Engineer: The target is 6-carboxy-5,6,7,8-tetrahydropterin synthase from an Acidobacteriota bacterium, and the binder is a 94-residue minibinder.

Target sequence: MFEVAYETTFCATHRLTRDGQPIEPNHGHDWRVEAVAAGRDLDGLGVVIDFEHLKKAVGEVAGRFHYGDLNSHPDLAGTSPSAEVVARYFFDEVRKGLGAEGRLLRRVRVWEAPGCSATYAE

Starting binder: SIREEALELAERILEAMRRLREEPDSRELFEALAELADEYLRRFIMEAEFEEIQTIVALAQHQSRRLLERGEAEEYREFLSEMIDRLADAIRAA

In silico complex, binder last:
């Protein structure tokens, strides 16, 4: 089994909510995101997935939030945008962005701070 | 009023950001911005009409600390210029 990963960052604010109410002031993080695709078979170029394809799919999702607020984004409205929620969101959107190769996506890991991460896998 | 106090503090933050852009290596100006930003974010957490101002203030505080520590003066000035423009627009729209 081979794993292929791409990692990027974005800067965005968030705050956790309970019952729709903020429990903390809005604050910024340098978010780091790692998407991992996997497969047993290599194609004619000897790869599981093209790094540029994975990079483009992950980068498009990350670009939605750069210098923005996670709580205000339409796709996350009504959520408490924890690292867990963000990881699942990235997984779903990167999978869609990869088209047919989305079935190779295994997990997305998100760090909201060094040493503080959440992973969504299916 | 709460609205007047929020907008007055946002204007002070805007001016602090302008000063910091002119002296991006100044620890004193960064710390002044950070104190004003902390005050804003704590006092006006529940004021929904100021969500864009809250976002800009939080970004400016966070990214200024990061960029100052890295010593990336040109990127820092560009970031501050973007945030200054957005904050001025958000205050005007409020």

Where do they meet?

Analyst: The site spans the target's strand residues C11 to T13 and H27 to D30, loop residues R15, Q21 to N26 and Y67 to D69, and helical S72. The binder faces it with helices 3 and 4 and a loop. All structures and binding effects here come from computer prediction, and none is measured.

Engineer: Take R to M at position 86, in the binder's helix 4. The arginine hydrogen-bonds to the backbone of target Y67.

Analyst: The variant scores below the starting design and has no reliable modelled pose. Methionine's side chain cannot donate that hydrogen bond, which may explain the loss.

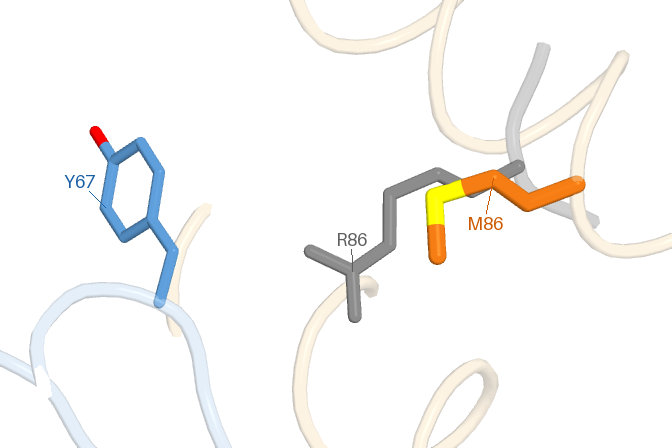
R to M at position 86 near target Y67, with the old side chain gray, the new one orange and target residues blue. Only one of the repeated predictions is pictured each time, with dashes for its possible hydrogen bonds; the description keeps to bonds found in a majority of the models.

Engineer: What about I to A at position 45? This loop residue rests against target P22, E24 and P25, and its backbone hydrogen-bonds to target R15.

Analyst: Predicted affinity is about unchanged, so the starting design stays. Alanine keeps the R15 bond and the P25 contact, suggesting that isoleucine's extra bulk adds little.

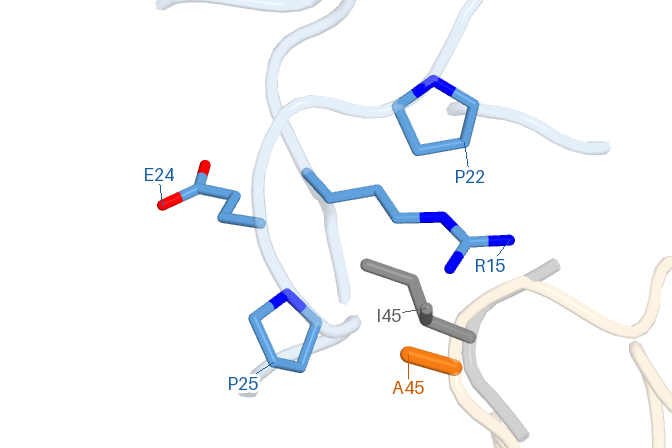
I to A at position 45, with target R15, P22, E24 and P25.

Engineer: And H to A at position 62, in helix 3? Histidine lies along target G28, H29 and D30, hydrogen-bonding to D30 and to the backbones of G28 and D30.

Analyst: It underperforms in silico. Alanine touches only G28, and the binder's I45 and Q54 lose their bonds to target R15. New contacts with target C11 and Y67 apparently cannot replace a ring that both fills space and pairs with the strand's polar groups.

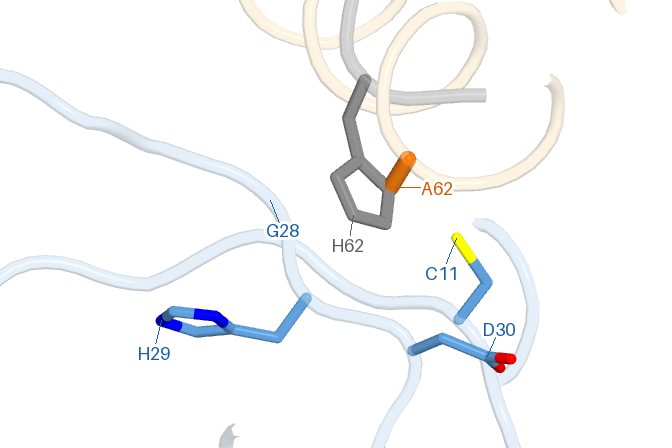
H to A at position 62, with target C11, G28, H29 and D30.

Engineer: Also in helix 3, consider L to Q at position 59. Leucine nestles against target A12, T13 and Y67.

Analyst: Predicted affinity decreases sharply, and the binder's placement becomes uncertain. A polar amide is probably costly to bury against this largely nonpolar patch.

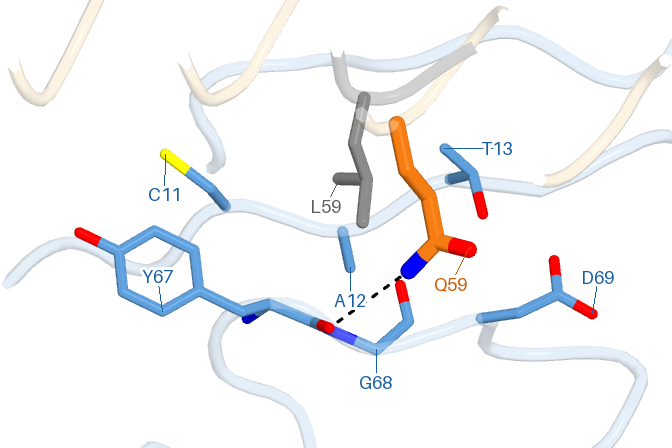
L to Q at position 59, with target C11, A12, T13, Y67, G68 and D69.

Engineer: How does L to Y at position 59 fare against that same patch?

Analyst: It scores far below the starting design, again without a dependable pose. The ring may be too bulky, and its hydroxyl may lack a partner.

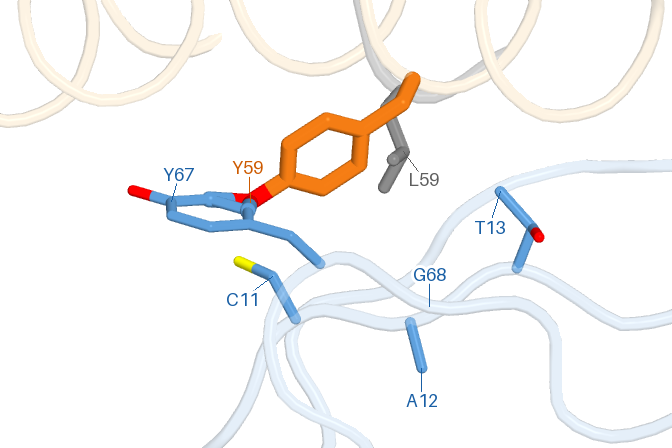
L to Y at position 59, with target C11, A12, T13, Y67 and G68.

Engineer: Next is M to H at position 83, in helix 4, where methionine only grazes target Y67.

Analyst: The variant scores about level with the starting design and is not kept. Histidine settles against Y67, and binder Q63 reaches target C11, but neither brings a clear predicted gain.

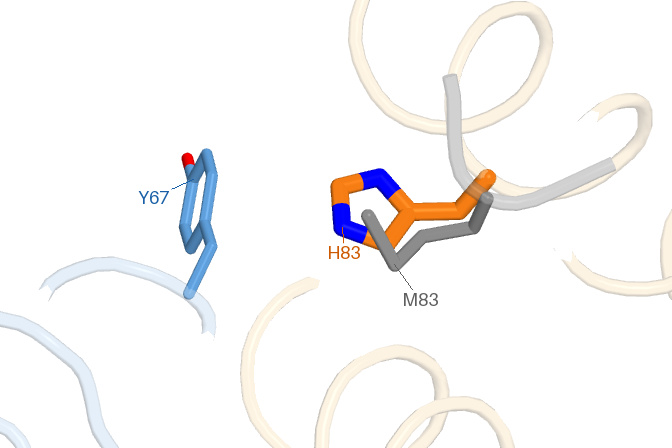
M to H at position 83, beside target Y67.

Engineer: What happens with L to V at position 29? That leucine, in helix 2, has no lasting contact with the target.

Analyst: It outperforms the starting design in silico and becomes the current lead. Valine is also away from the interface, but binder M83 now sits against target Y67. The smaller side chain may let the helices settle differently, though the contacts don't establish that.

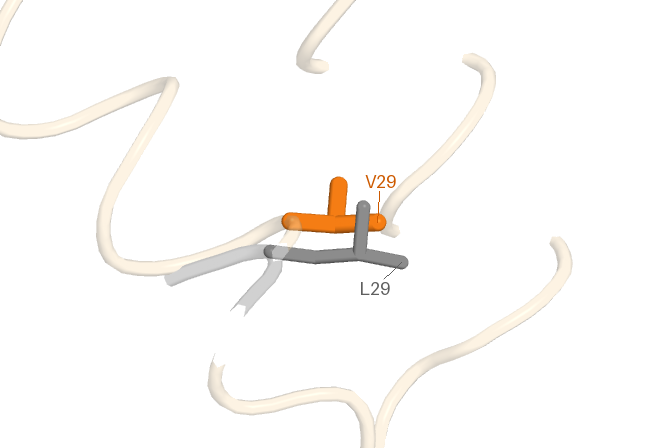
L to V at position 29, with no target residue close enough to draw.

Engineer: On that background, take E to L at position 75. This helix 4 glutamate just brushes target Y67.

Analyst: Predicted affinity holds roughly steady, and the current lead stays. Leucine finds no stable contact, while binder I45 leaves target P22 and binder E51 leaves target S72. Nonpolar bulk seems of little use at this edge.

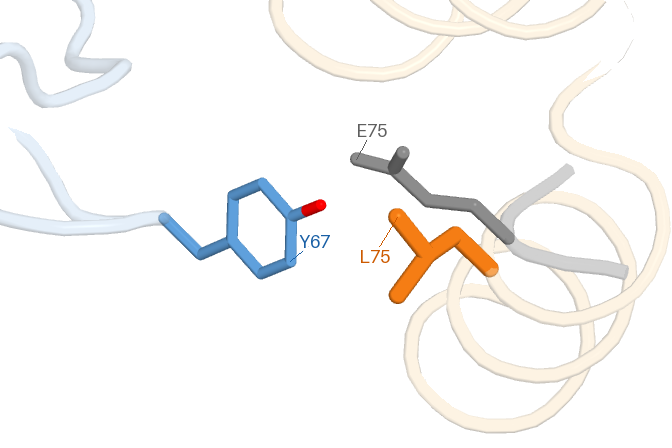
E to L at position 75, near target Y67.

Engineer: Back in the loop, what about I to M at position 45? Isoleucine has its backbone bond to target R15 and lies over P22, E24 and P25.

Analyst: Predicted affinity increases, and the mutation joins V29 in the current lead. Methionine has the same partners, so the contacts alone don't explain it. A flexible, unbranched chain may fit the proline surfaces more closely.

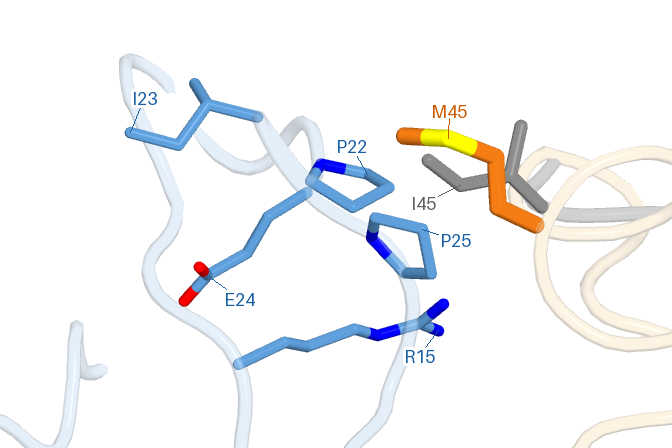
I to M at position 45, with target R15 and P22 to P25.

Engineer: Now L to F at position 67 of the binder, a helix 3 residue with no persistent target contact.

Analyst: This variant scores above the current lead and replaces it, carrying V29, M45 and F67 forward. Phenylalanine makes no steady contact either, but binder A58 now meets target N26. The effect is presumably indirect, perhaps through how helix 3 is seated.

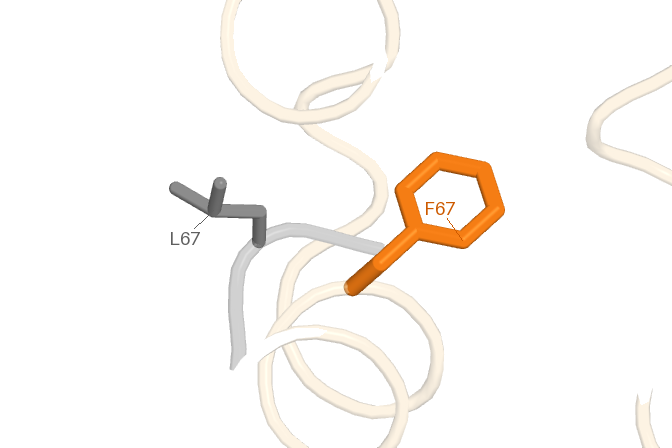
L to F at position 67, with no target residue within drawing range.

Engineer: Suppose we take M to G at position 45, removing the side chain that covers target P22, E24 and P25.

Analyst: It underperforms the current lead by a wide margin in silico. Glycine keeps the R15 bond and adds a backbone hydrogen bond to target N26. Binder M46 picks up target I23, E24 and P25, while binder A58 loses N26. Since alanine is tolerated in the starting design, the cost may come from a floppier loop with no side chain here at all.

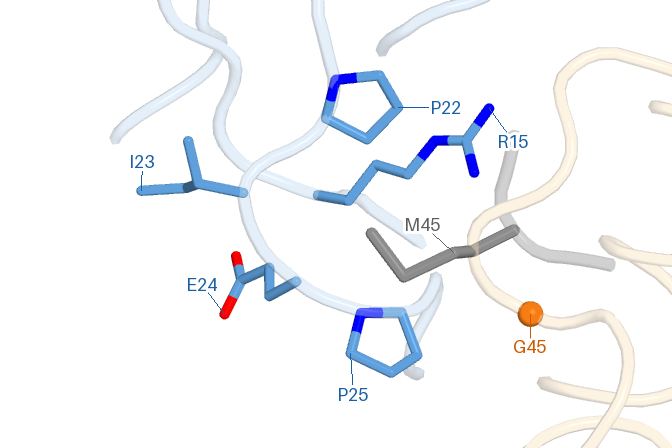
M to G at position 45, with target R15 and P22 to P25.

Engineer: What about L to I at position 59, putting an isomer of leucine against target A12, T13 and Y67?

Analyst: There is a large decrease in predicted affinity. Isoleucine retains T13 and Y67 but trades A12 for G68. Binder Q63 hydrogen-bonds to Y67, while binder A58 loses target N26. Size and greasiness are matched, so branching next to the backbone probably gives the wrong shape.

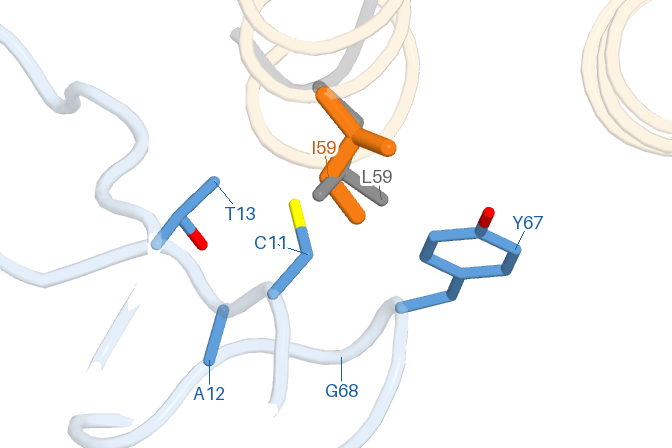
L to I at position 59, with target C11, A12, T13, Y67 and G68.

Engineer: And L to F at position 59, in the same spot?

Analyst: It scores below the current lead, though the drop is milder. Phenylalanine keeps leucine's partners and adds target C11 and G68. However, binder T55 loses G68, and binder H62 loses its bond to the backbone of target D30. The ring may crowd its neighbours out of position, so touching more residues need not help.

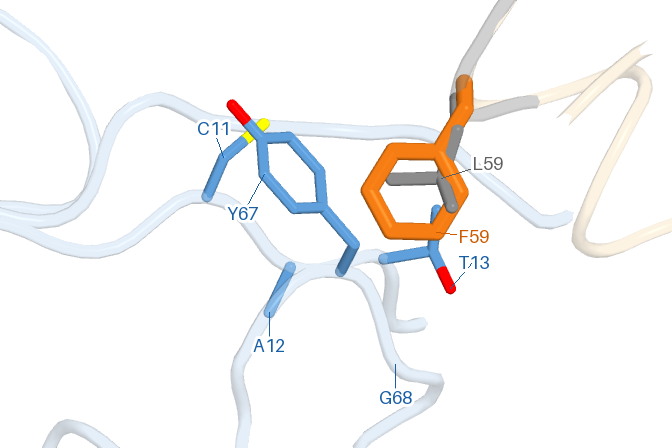
L to F at position 59, with target C11, A12, T13, Y67 and G68.

Engineer: Consider M to K at position 83. In the current lead, methionine leans on target Y67.

Analyst: Predicted affinity decreases steeply. Lysine hardly reaches Y67, and the interface shifts: binder T55 loses target G68 and binder A58 loses target H27, although binder E51 gains a salt bridge to target R15. A charged tip likely prefers water to this position beside the ring.

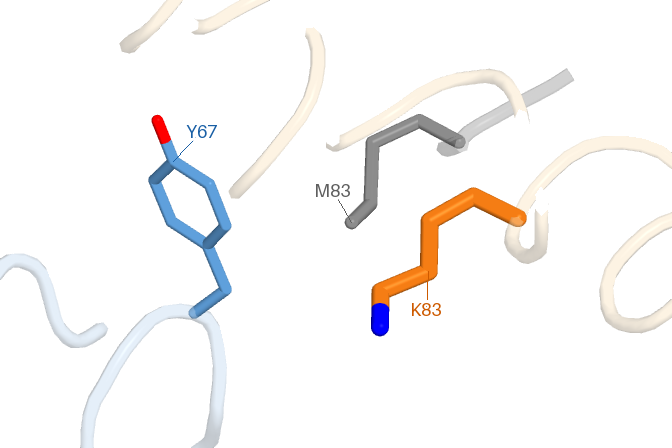
M to K at position 83, beside target Y67.

Engineer: One residue back is E to K at position 82. That glutamate also rests against target Y67.

Analyst: In silico it performs much like the current lead, which stays. Lysine only skims Y67, so neither that contact nor the sign of the charge seems important here.

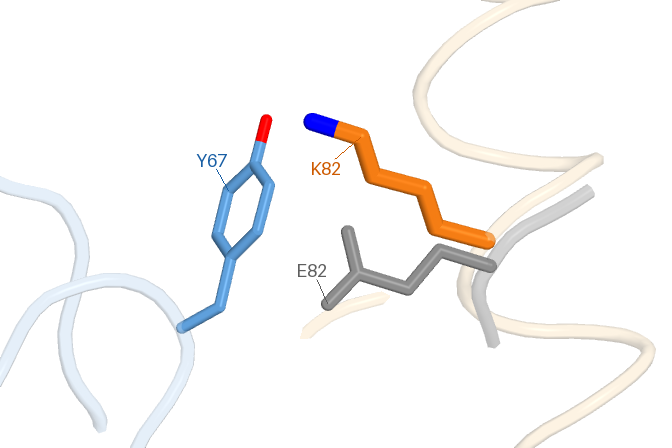
E to K at position 82, beside target Y67.

Engineer: What does M to V at position 83 do, given methionine's contact with target Y67?

Analyst: The variant scores far below the current lead. Valine has no lasting target contact, and binder M45 loses target P22, though binder L59 gains target C11. Valine is probably too short, and its branching is less suited to a helix. Histidine, tolerated in the starting design, does reach the ring.

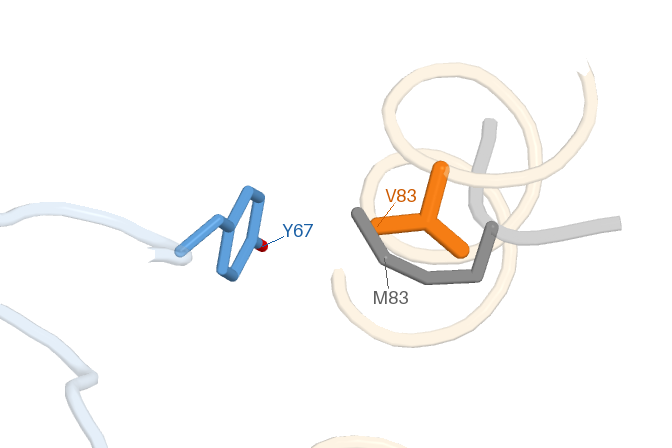
M to V at position 83, near target Y67.

Engineer: Which design comes out best overall?

Analyst: The one combining L to V at position 29, I to M at position 45 and L to F at position 67. It scores far above the starting design, with a confidently predicted interface.

Final binder: SIREEALELAERILEAMRRLREEPDSREVFEALAELADEYLRRFMMEAEFEEIQTIVALAQHQSRRFLERGEAEEYREFLSEMIDRLADAIRAA

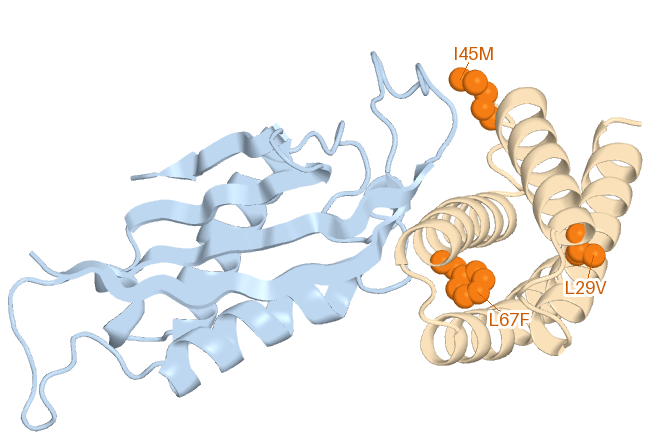
The whole final complex, with the target pale blue, the binder pale orange and side chains that differ from the start as orange spheres.

Engineer: So what does this target want from a binder?

Analyst: The predictions favor a helix 3 with leucine at 59 against target A12, T13 and Y67, and histidine at 62 hydrogen-bonding to target G28 and D30. Binder R66 and R70 also form salt bridges to D30, and Q54 bonds to target R15, though no variant tests them directly.

Around target Y67, they favor arginine at 86 to bond with the backbone and an uncharged side chain at 83, such as methionine, that reaches the ring. The target's proline-containing loop is best served by methionine at 45. Away from the interface, valine at 29 and phenylalanine at 67 appear to help indirectly, while 75 and 82 tolerate the mutations tried.

They disfavor polar, aromatic or beta-branched replacements at 59, lysine or valine at 83, glycine at 45, and removing the hydrogen-bonding side chains at 62 and 86.